Client: The target is isopentenyl-diphosphate Delta-isomerase.

Its sequence is: MLYHYFMSDSSELLDIVDKNDNVIGKDSKENKFKKEFITRNVAIFILDNDNKLLITKRSSKKISFPNRYDLAACGNVKSGETYHEAVKREVNEELGIDCKVELLNKIYNKFKENGKNIKYFTAIFLGKYSGKVILNDELVELKKLTLSQIDSLIKKNKNEFTPGFINDYRQVKDQLINASH

The starting minibinder is: MEALKRFLDQAAKNLEENPDFKMEDEDGYVVKEGQALKFVREARENPEEVSPEQKFGLFLIAEQMEANPEEYSEESMEAIREFIEDYREEAQ

Folding the sequences together gives this model.
Amino acid sequence: MLYHYFMSDSSELLDIVDKNDNVIGKDSKENKFKKEFITRNVAIFILDNDNKLLITKRSSKKISFPNRYDLAACGNVKSGETYHEAVKREVNEELGIDCKVELLNKIYNKFKENGKNIKYFTAIFLGKYSGKVILNDELVELKKLTLSQIDSLIKKNKNEFTPGFINDYRQVKDQLINASH
Amino acid sequence: MEALKRFLDQAAKNLEENPDFKMEDEDGYVVKEGQALKFVREARENPEEVSPEQKFGLFLIAEQMEANPEEYSEESMEAIREFIEDYREEAQ
């Protein structure tokens, strides 16, 4: 619990990249909207031995998208980290586990928000893990669902999921299906 | 507790007056002024019951404000900085 809160100081640095994902500098995330630089993120889907995805349910105390389903782990790539290092760190921090990870896809995202460009790469990974999960946040709930169950829930009400989950899932769904058997 | 209450008062006032406020939360999601204001107001209703997770979200809001000190009064900046210092000391 305390590790998560301790690591969020204002001196935390992110690598800044160009449109080809080459590191060109570093800055704090608080300057992202002022300077419109490109950052790096990671996201991971984790399958168990029964071919179910590990899905988190965001705490009711989250500032964004409370009570919505989200992927197993995600976060910013810190300055000096590779994508692989960042995703393993996030999995350990959020789920308390260490598993092998495989890159499925890397996508470039760009949006406008109040006239400012928000730009970032997301590397989307697959992990496999079937053991116990120890959540760092006592308010976060863990669920395991088949891909068919997830598709049904999205069809019924996609607002039960974060926009990030929906976007990333659609990018790699066929690869998740192939990995599930 | 006094730093938290003072920060909550100043943050609510400033967010009501700043529709362009934006930040990134710990998961990389963009948080807009309305979401931040709602979050602050919820904590302000019962400051004694603010959870560690809520306090962390408030800390992220405070850090974003501190990164743009020219947008806030001296009184507001004092409250922001005091809360950040208290939060960091508690996290030790």
């Amino acid at each position: 619990m305390l590790y998560h809160y301790f690591m969020s100081d204002s001196s935390e640095l992110l690598d800044i990249v160009d449109k080809n994902d080459n590191v060109i500098g570093k800055d704090s995330k608080e300057n992202k909207f002022k300077k419109e630089f490109i950052t790096r993120n990671v996201a991971i889907f984790i399958l168990d031995n029964d071919n179910k995805l590990l899905i988190t349910k965001r705490s009711s105390k989250k500032i964004s998208f409370p009570n919505r389903y989200d992927l197993a782990a995600c976060g910013n790539v810190k300055s000096g980290e590779t994508y692989h290092e960042a995703v393993k760190r996030e999995v350990n921090e959020e789920l308390g586990i260490d598993c092998k990870v495989e890159l499925l896809n890397k996508i470039y995202n760009k949006f406008k928000e109040n006239g400012k460009n928000i730009k970032y790469f997301t590397a989307i990974f697959l992990g496999k893990y079937s053991g116990k999960v120890i959540l760092n946040d006592e308010l976060v709930e863990l669920k395991k669902l088949t891909l068919s169950q997830i598709d049904s829930l999205i069809k019924k009400n996609k607002n039960e999921f974060t926009p990030g989950f929906i976007n990333d899932y659609r990018q790699v769904k066929d690869q998740l299906i192939n990995a599930s058997h | 507790m006094e730093a938290l209450k003072r920060f909550l008062d100043q943050a609510a006032k400033n967010l009501e007056e700043n529709p362009d406020f934006k930040m990134e939360d710990e998961d990389g999601y963009v948080v807009k002024e309305g979401q931040a204001l709602k979050f602050v107001r919820e904590a302000r209703e019962n400051p004694e019951e603010v959870s560690p997770e809520q306090k962390f979200g408030l800390f992220l809001i405070a850090e974003q404000m501190e990164a743009n000190p020219e947008e806030y009064s001296e009184e507001s900046m004092e409250a922001i900085r005091e809360f950040i210092e208290d939060y960091r000391e508690e996290a030790q």

Consultant: All structures and binding effects here are computed predictions, with none tested by experiment.

Client: What happens when the binder changes lysine 22 to leucine in its first strand and lysine 32 to tyrosine in its second?

Consultant: Computed binding goes up. Lys22 rests against the target's Phe33 and Glu113, and leucine keeps both while reaching Asn114 and Lys116. Lys32 has a salt bridge to target Glu113, whereas Tyr32 finds no stable partner. A nonpolar side chain beside the target's aromatic ring may outweigh that loss, though neither mutation is tested alone. This mutant becomes the parent sequence.

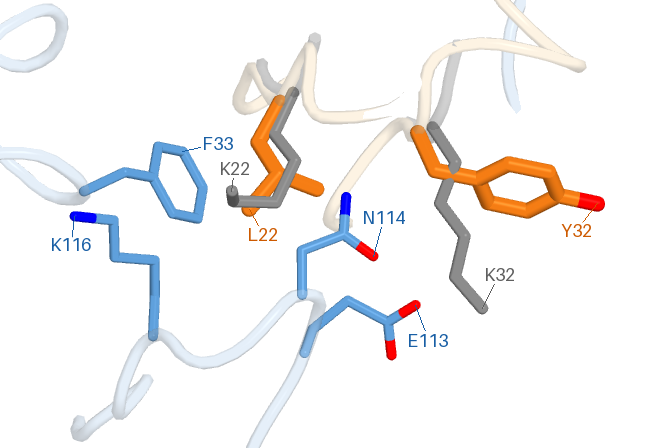
Lysine 22 to leucine and lysine 32 to tyrosine, with old side chains gray, new ones orange, and target Phe33, Glu113, Asn114 and Lys116 blue. Dashes in these pictures mark polar contacts in a single prediction; the text counts only contacts that most of the models share.

Client: What about phenylalanine 21 to tyrosine and serine 51 to glutamine, both in binder loops?

Consultant: Computed binding holds steady, so the parent sequence stays. Either ring at position 21 only grazes target Asn114, and Gln51 gives up a faint contact with target Lys61. Elsewhere, binder Met23 meets target Ile63 and binder Glu70 pairs with target Lys34, without evident benefit.

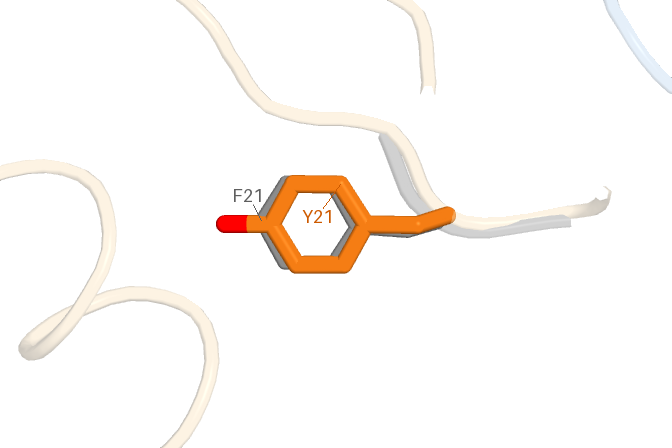
Phenylalanine 21 to tyrosine, with no target residue near enough to draw.

Client: And aspartate 20 to glutamine in a loop, with aspartate 25 to tyrosine in the first strand?

Consultant: Computed binding goes down sharply, and the mutant has no reliable placement on the target. In the parent sequence, Asp20 makes a backbone hydrogen bond to target Asn114, while Asp25 forms a salt bridge with target Arg58 and a hydrogen bond with Ser64. A bulky, neutral ring probably suits that polar site poorly, although Gln20 may contribute.

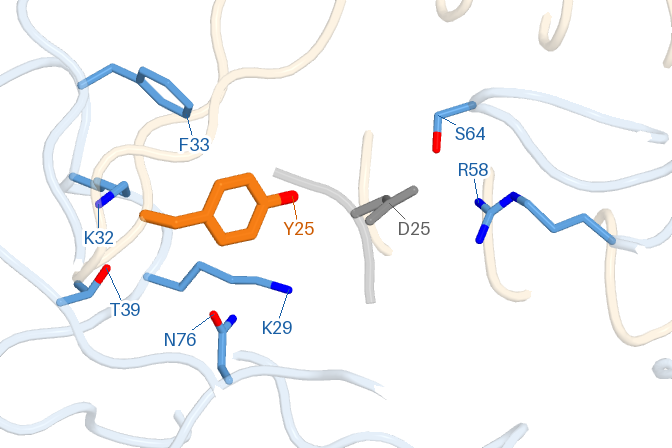
Aspartate 25 to tyrosine, overlaid on the parent sequence's pose, near target Arg58, Ser64 and Asn76.

Client: How do phenylalanine 56 to isoleucine and isoleucine 61 to glutamine fare in the third helix?

Consultant: They send computed binding far down. Phe56 ordinarily lies against target Tyr5 and Ser8, and Ile61 against target Ile63. Removing a ring and making a hydrophobic contact polar could weaken both patches, but the mutant's position is too uncertain to describe new contacts.

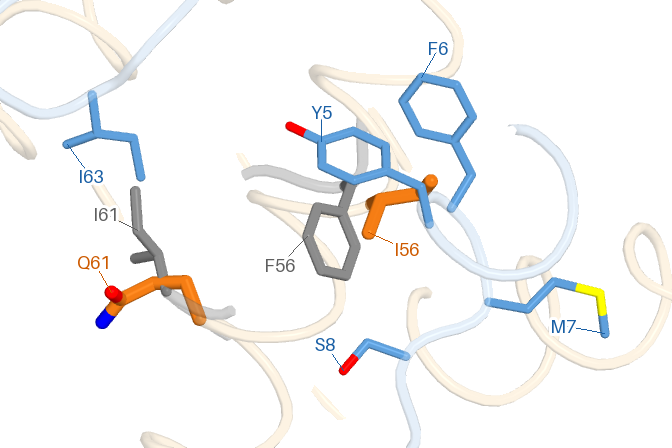
Phenylalanine 56 to isoleucine and isoleucine 61 to glutamine, overlaid on the parent sequence's pose, with target Tyr5, Ser8 and Ile63.

Client: What about phenylalanine 39 to leucine in the second helix, with phenylalanine 56 to valine?

Consultant: Computed binding goes down. Phe39 covers target Lys62 and Ile63, but leucine reaches only Ile63. Val56 loses the hold on target Tyr5 and Ser8. The smaller side chains seem to leave surface uncovered, and new contacts from binder Asp25 to target Ile63 and binder Tyr32 to target Glu113 do not compensate.

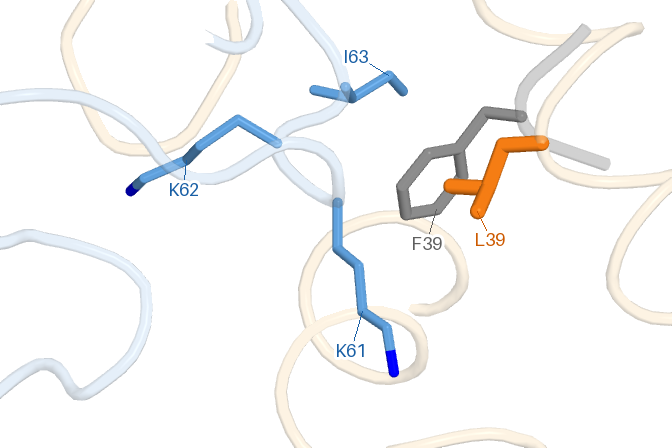
Phenylalanine 39 to leucine beside target Lys61, Lys62 and Ile63.

Client: And phenylalanine 39 to methionine, with glutamine 64 to valine in the third helix?

Consultant: Computed binding drops steeply, with no dependable bound arrangement. The mutant lacks the ring that meets target Lys62 and Ile63. It also lacks Gln64, which leans on target Glu30 and hydrogen bonds to its backbone, a bond valine's side chain cannot make. Either loss could matter.

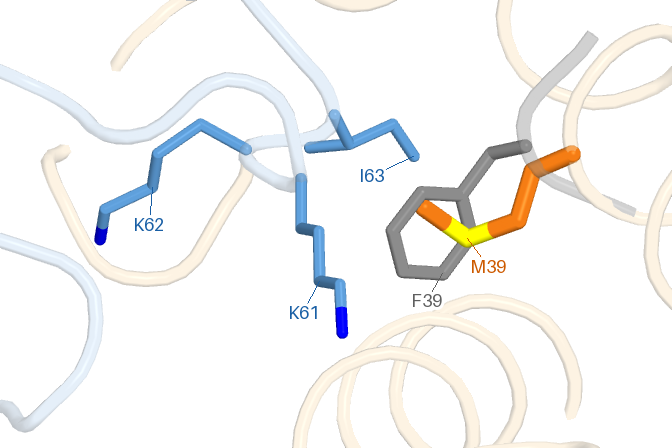
Phenylalanine 39 to methionine beside target Lys61, Lys62 and Ile63.

Client: What comes of asparagine 68 to glutamine in a loop and tyrosine 87 to tryptophan in the fourth helix?

Consultant: Computed binding is essentially unchanged. Asn68 brushes target Lys34, and glutamine adds equally faint contacts with Glu30 and Asn31. Trp87 reaches target Phe6, where tyrosine has no consistent partner, and binder Glu70 pairs with target Lys34. These additions bring no clear gain, so neither mutation is kept.

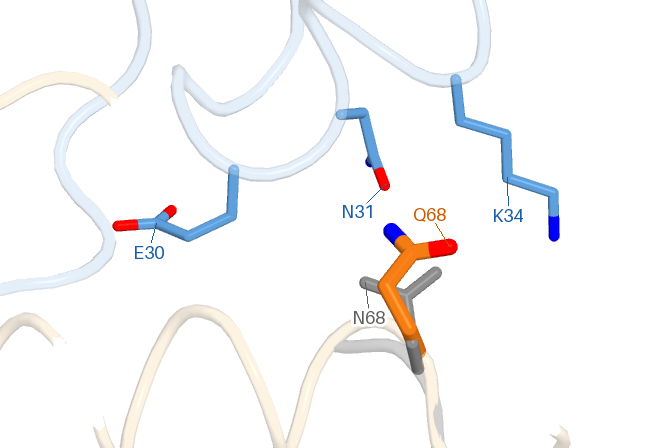
Asparagine 68 to glutamine near target Glu30, Asn31 and Lys34.

Client: How about aspartate 20 to glutamine with valine 31 to phenylalanine, in the second strand?

Consultant: Computed binding goes a long way down, and the binder's placement becomes uncertain. Val31 sits against target Ile63, where a large ring may not fit. However, both mutants carrying Gln20 fare very poorly, so a disturbed loop beside target Asn114 is also plausible.

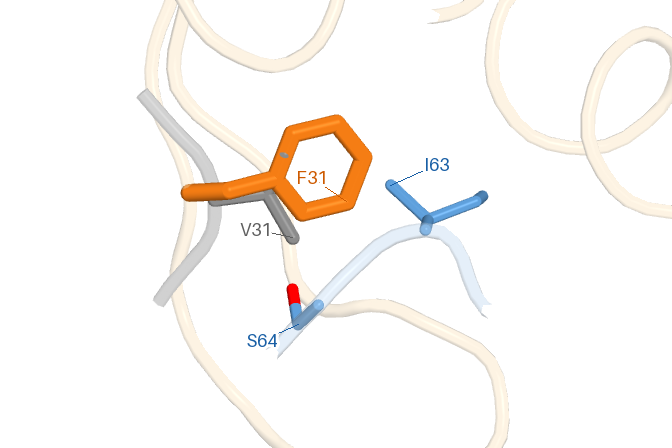
Valine 31 to phenylalanine beside target Ile63 and Ser64.

Client: What about aspartate 20 to glutamate, with glutamate 53 to serine in the third helix?

Consultant: There is little change in computed binding, and the parent sequence stands. Glu20 preserves the charge and the backbone hydrogen bond to target Asn114. Glu53 hydrogen bonds to target Ser59 and lies against Lys61 and Glu138, while serine merely skims the latter two. Less repulsion from Glu138 may offset the lost contacts.

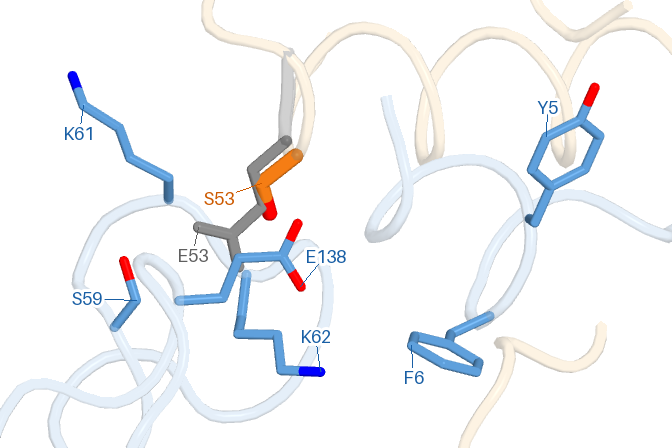
Glutamate 53 to serine near target Ser59, Lys61 and Glu138.

Client: And leucine 22 to glutamine together with glutamate 53 to serine?

Consultant: Computed binding goes down heavily. Of leucine's target partners, Gln22 retains only Phe33, and binder Asp20 loses its bond to target Asn114. Ser53 now hydrogen bonds to target Glu138 and touches Leu139, leaving Ser59 and Lys61. Since serine is tolerated in the previous mutant, the polar residue at 22 is the likelier cause.

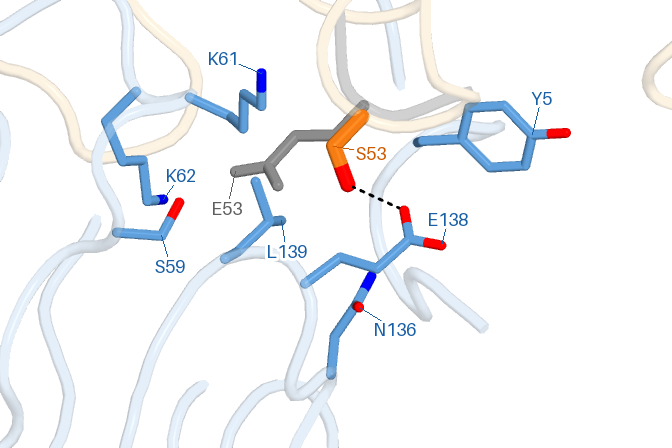
Glutamate 53 to serine with target Ser59, Lys61, Glu138 and Leu139.

Client: What do phenylalanine 21 to tyrosine and glutamine 64 to arginine do?

Consultant: They bring computed binding down sharply. Tyr21 still grazes target Asn114, whose hydrogen bond shifts from the backbone of binder Asp20 to that of Pro19. Arg64 loses glutamine's packing and hydrogen bond at target Glu30, despite its complementary charge. Tyr21 is tolerated earlier, which points toward position 64.

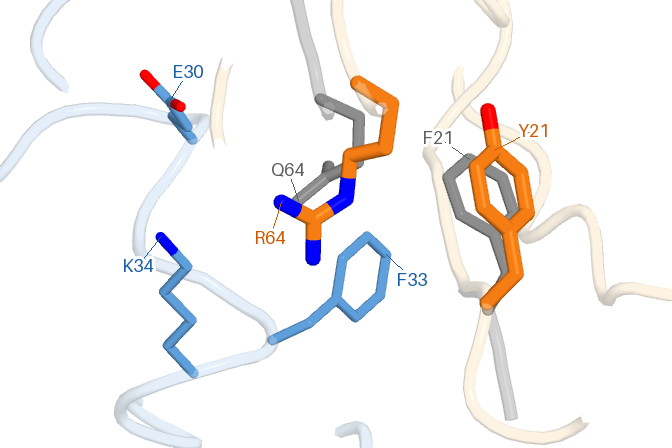
Glutamine 64 to arginine and phenylalanine 21 to tyrosine, with target Glu30, Phe33 and Lys34.

Client: What about glutamate 63 to serine and glutamine 64 to glutamate, neighbors in the third helix?

Consultant: Computed binding goes down. Ser63 removes a negative charge near target Glu30, but Glu64 introduces another, and neither new residue keeps a steady contact. Binder Ala67 also leaves Glu30, and binder Asp20 loses its bond to target Asn114. Glutamate resembles glutamine in shape but lacks its hydrogen bond donor, which may explain the decline.

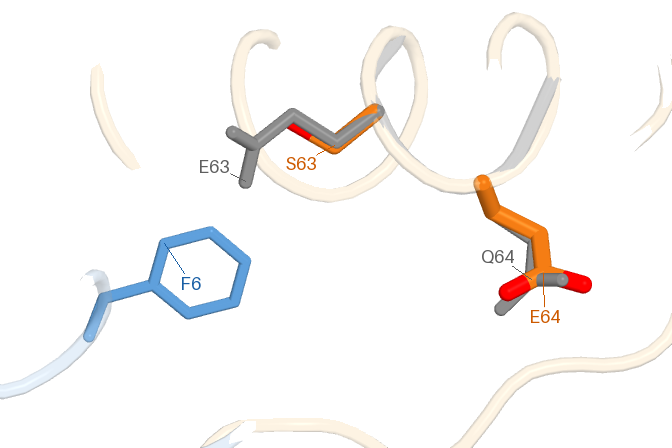
Glutamate 63 to serine and glutamine 64 to glutamate, with the old binder overlaid on the new pose and target Phe6 drawn.

Client: How does leucine 22 to methionine with glutamate 53 to arginine fare?

Consultant: Computed binding stays level, so the parent sequence is retained. Met22 keeps target Phe33 and Asn114, exchanging Glu113 and Lys116 for Ile118. Arg53 loses the bond to target Ser59 and gains a salt bridge to Asp137, perhaps offset by the nearby positive Lys62. Binder Asp20's backbone bond disappears here too, suggesting it is dispensable.

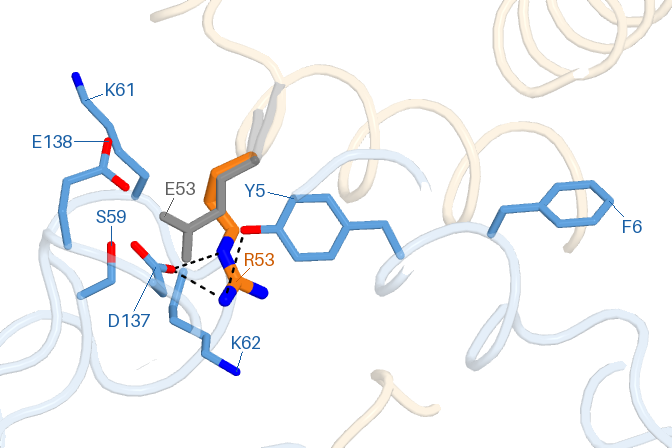
Glutamate 53 to arginine near target Ser59, Lys61, Lys62 and Asp137.

Client: And aspartate 27 to glutamate in the loop between the strands, with phenylalanine 59 to valine in the third helix?

Consultant: Computed binding hardly moves, and neither mutation carries forward. Glu27 preserves the salt bridges to target Arg58 and Lys62, remains near the acidic Glu94, and adds contact with Cys74. Charge seems to matter more than length here. Val59 gives up only a glancing contact with target Ser8.

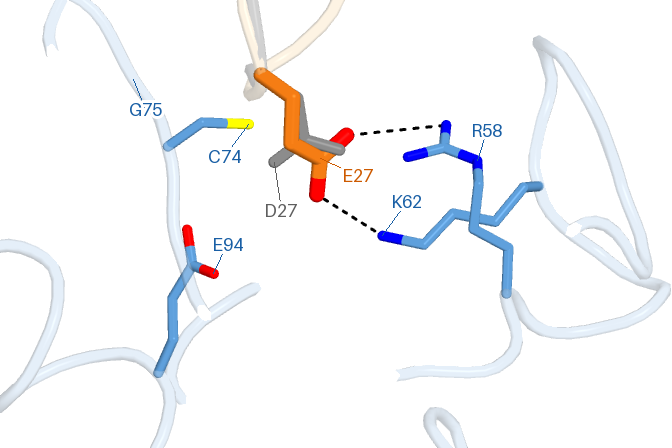
Aspartate 27 to glutamate among target Arg58, Lys62, Cys74 and Glu94.

Client: What about leucine 22 to asparagine and glutamate 24 to aspartate, both in the first strand?

Consultant: This pair takes computed binding down. Asn22 holds only target Phe33, as Gln22 does. Glu24 lies against target Lys32 and Phe33 and hydrogen bonds to Asn76. Aspartate keeps the packing but trades that bond for a salt bridge to target Lys32 and a backbone bond to Lys29. Reduced packing at 22 may outweigh these polar gains.

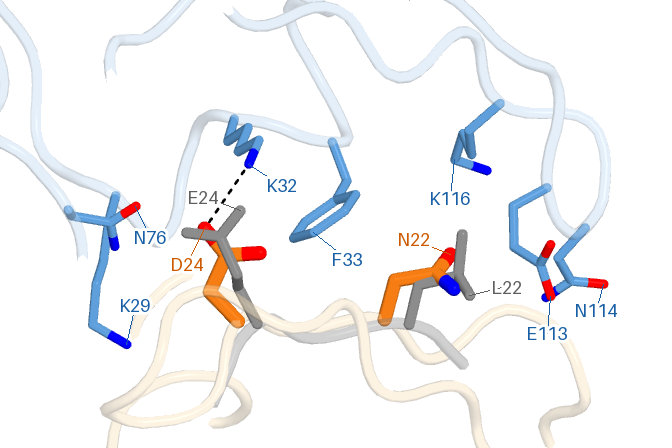
Glutamate 24 to aspartate and leucine 22 to asparagine, with target Lys29, Lys32, Phe33 and Asn76.

Client: And glutamate 24 to tyrosine with glutamine 64 to tyrosine?

Consultant: Computed binding falls far below that of the parent sequence. Tyr24 stays against target Lys32 and Phe33 without bonding to Asn76. Tyr64 scarcely reaches target Glu30 and loses the bond to its backbone. That matches the other replacements of Gln64, though the ring at 24 may share responsibility.

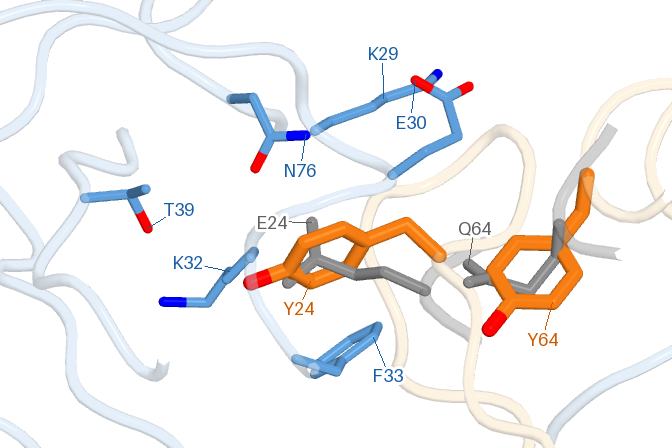
Glutamate 24 to tyrosine and glutamine 64 to tyrosine, with target Glu30, Lys32, Phe33 and Asn76.

Client: What happens with glutamate 24 to arginine and, in the adjoining loop, glutamate 26 to glycine?

Consultant: Computed binding goes down greatly, leaving no trustworthy model of the complex. Arginine would put a positive charge beside target Lys32. Glycine removes Glu26's salt bridge to target Lys62 and may loosen the loop. Their effects cannot be separated.

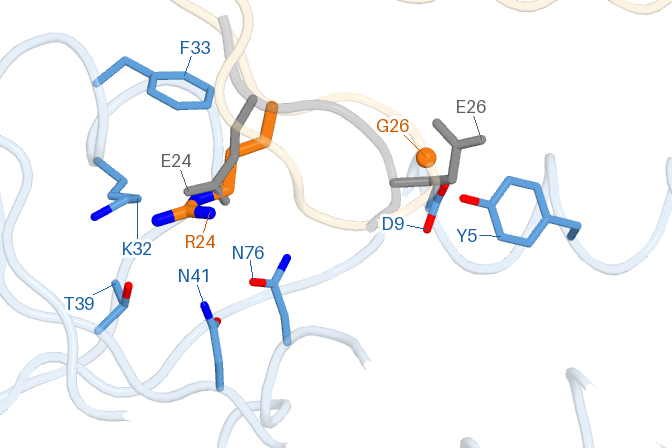
Glutamate 24 to arginine and glutamate 26 to glycine, with target Lys32, Phe33 and Asn76.

Client: How about leucine 22 to methionine with glutamate 24 to isoleucine?

Consultant: Computed binding goes up, and this mutant becomes the parent sequence. Met22 keeps target Phe33, Asn114 and Lys116 while leaving Glu113. Ile24 retains the packing on target Lys32 and Phe33 but cannot bond to Asn76, which instead meets the backbone of binder Asp25. Nonpolar cover around Phe33 plausibly helps. The earlier Met22 mutant's level result hints that isoleucine contributes, but neither mutation is isolated.

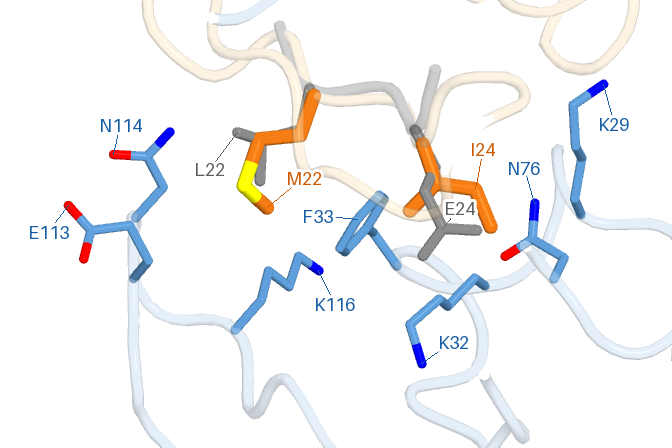
Leucine 22 to methionine and glutamate 24 to isoleucine, with target Lys32, Phe33, Asn76, Asn114 and Lys116.

Client: Which design is best overall?

Consultant: That one, with computed binding far above the start and a confidently predicted interface. It carries lysine 22 to methionine, glutamate 24 to isoleucine and lysine 32 to tyrosine, whose ring now rests on target Glu113.

Its sequence is: MEALKRFLDQAAKNLEENPDFMMIDEDGYVVYEGQALKFVREARENPEEVSPEQKFGLFLIAEQMEANPEEYSEESMEAIREFIEDYREEAQ

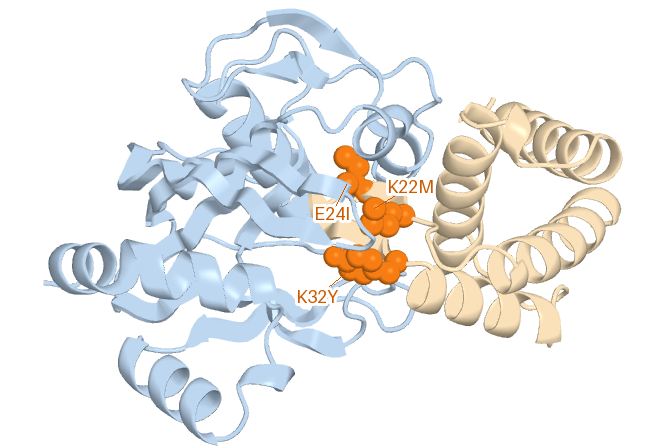
The whole final complex, with the target pale blue, the binder pale orange and side chains that differ from the start as orange spheres.

Client: What does this target want from a binder?

Consultant: The predictions favor nonpolar side chains around target Phe33: leucine or methionine at binder position 22, and isoleucine at 24. They favor retaining acidic residues at 25 through 27 opposite target Arg58 and Lys62. Binder Tyr29, never varied, hydrogen bonds to target Asp70 and Thr162.

They also favor keeping binder Val31, Phe39 and Ile61 around target Ile63, an aromatic ring at 56 against the target's N-terminal region, and Gln64 for its bond to the backbone of target Glu30.

Because the mutations come in pairs, these preferences are inferences. The modeled results argue against polar amides at 22 or 61, glutamine at 20, arginine or tyrosine at 24, bulky rings at 25 or 31, glycine at 26, removing the rings at 39 or 56, and replacing Gln64.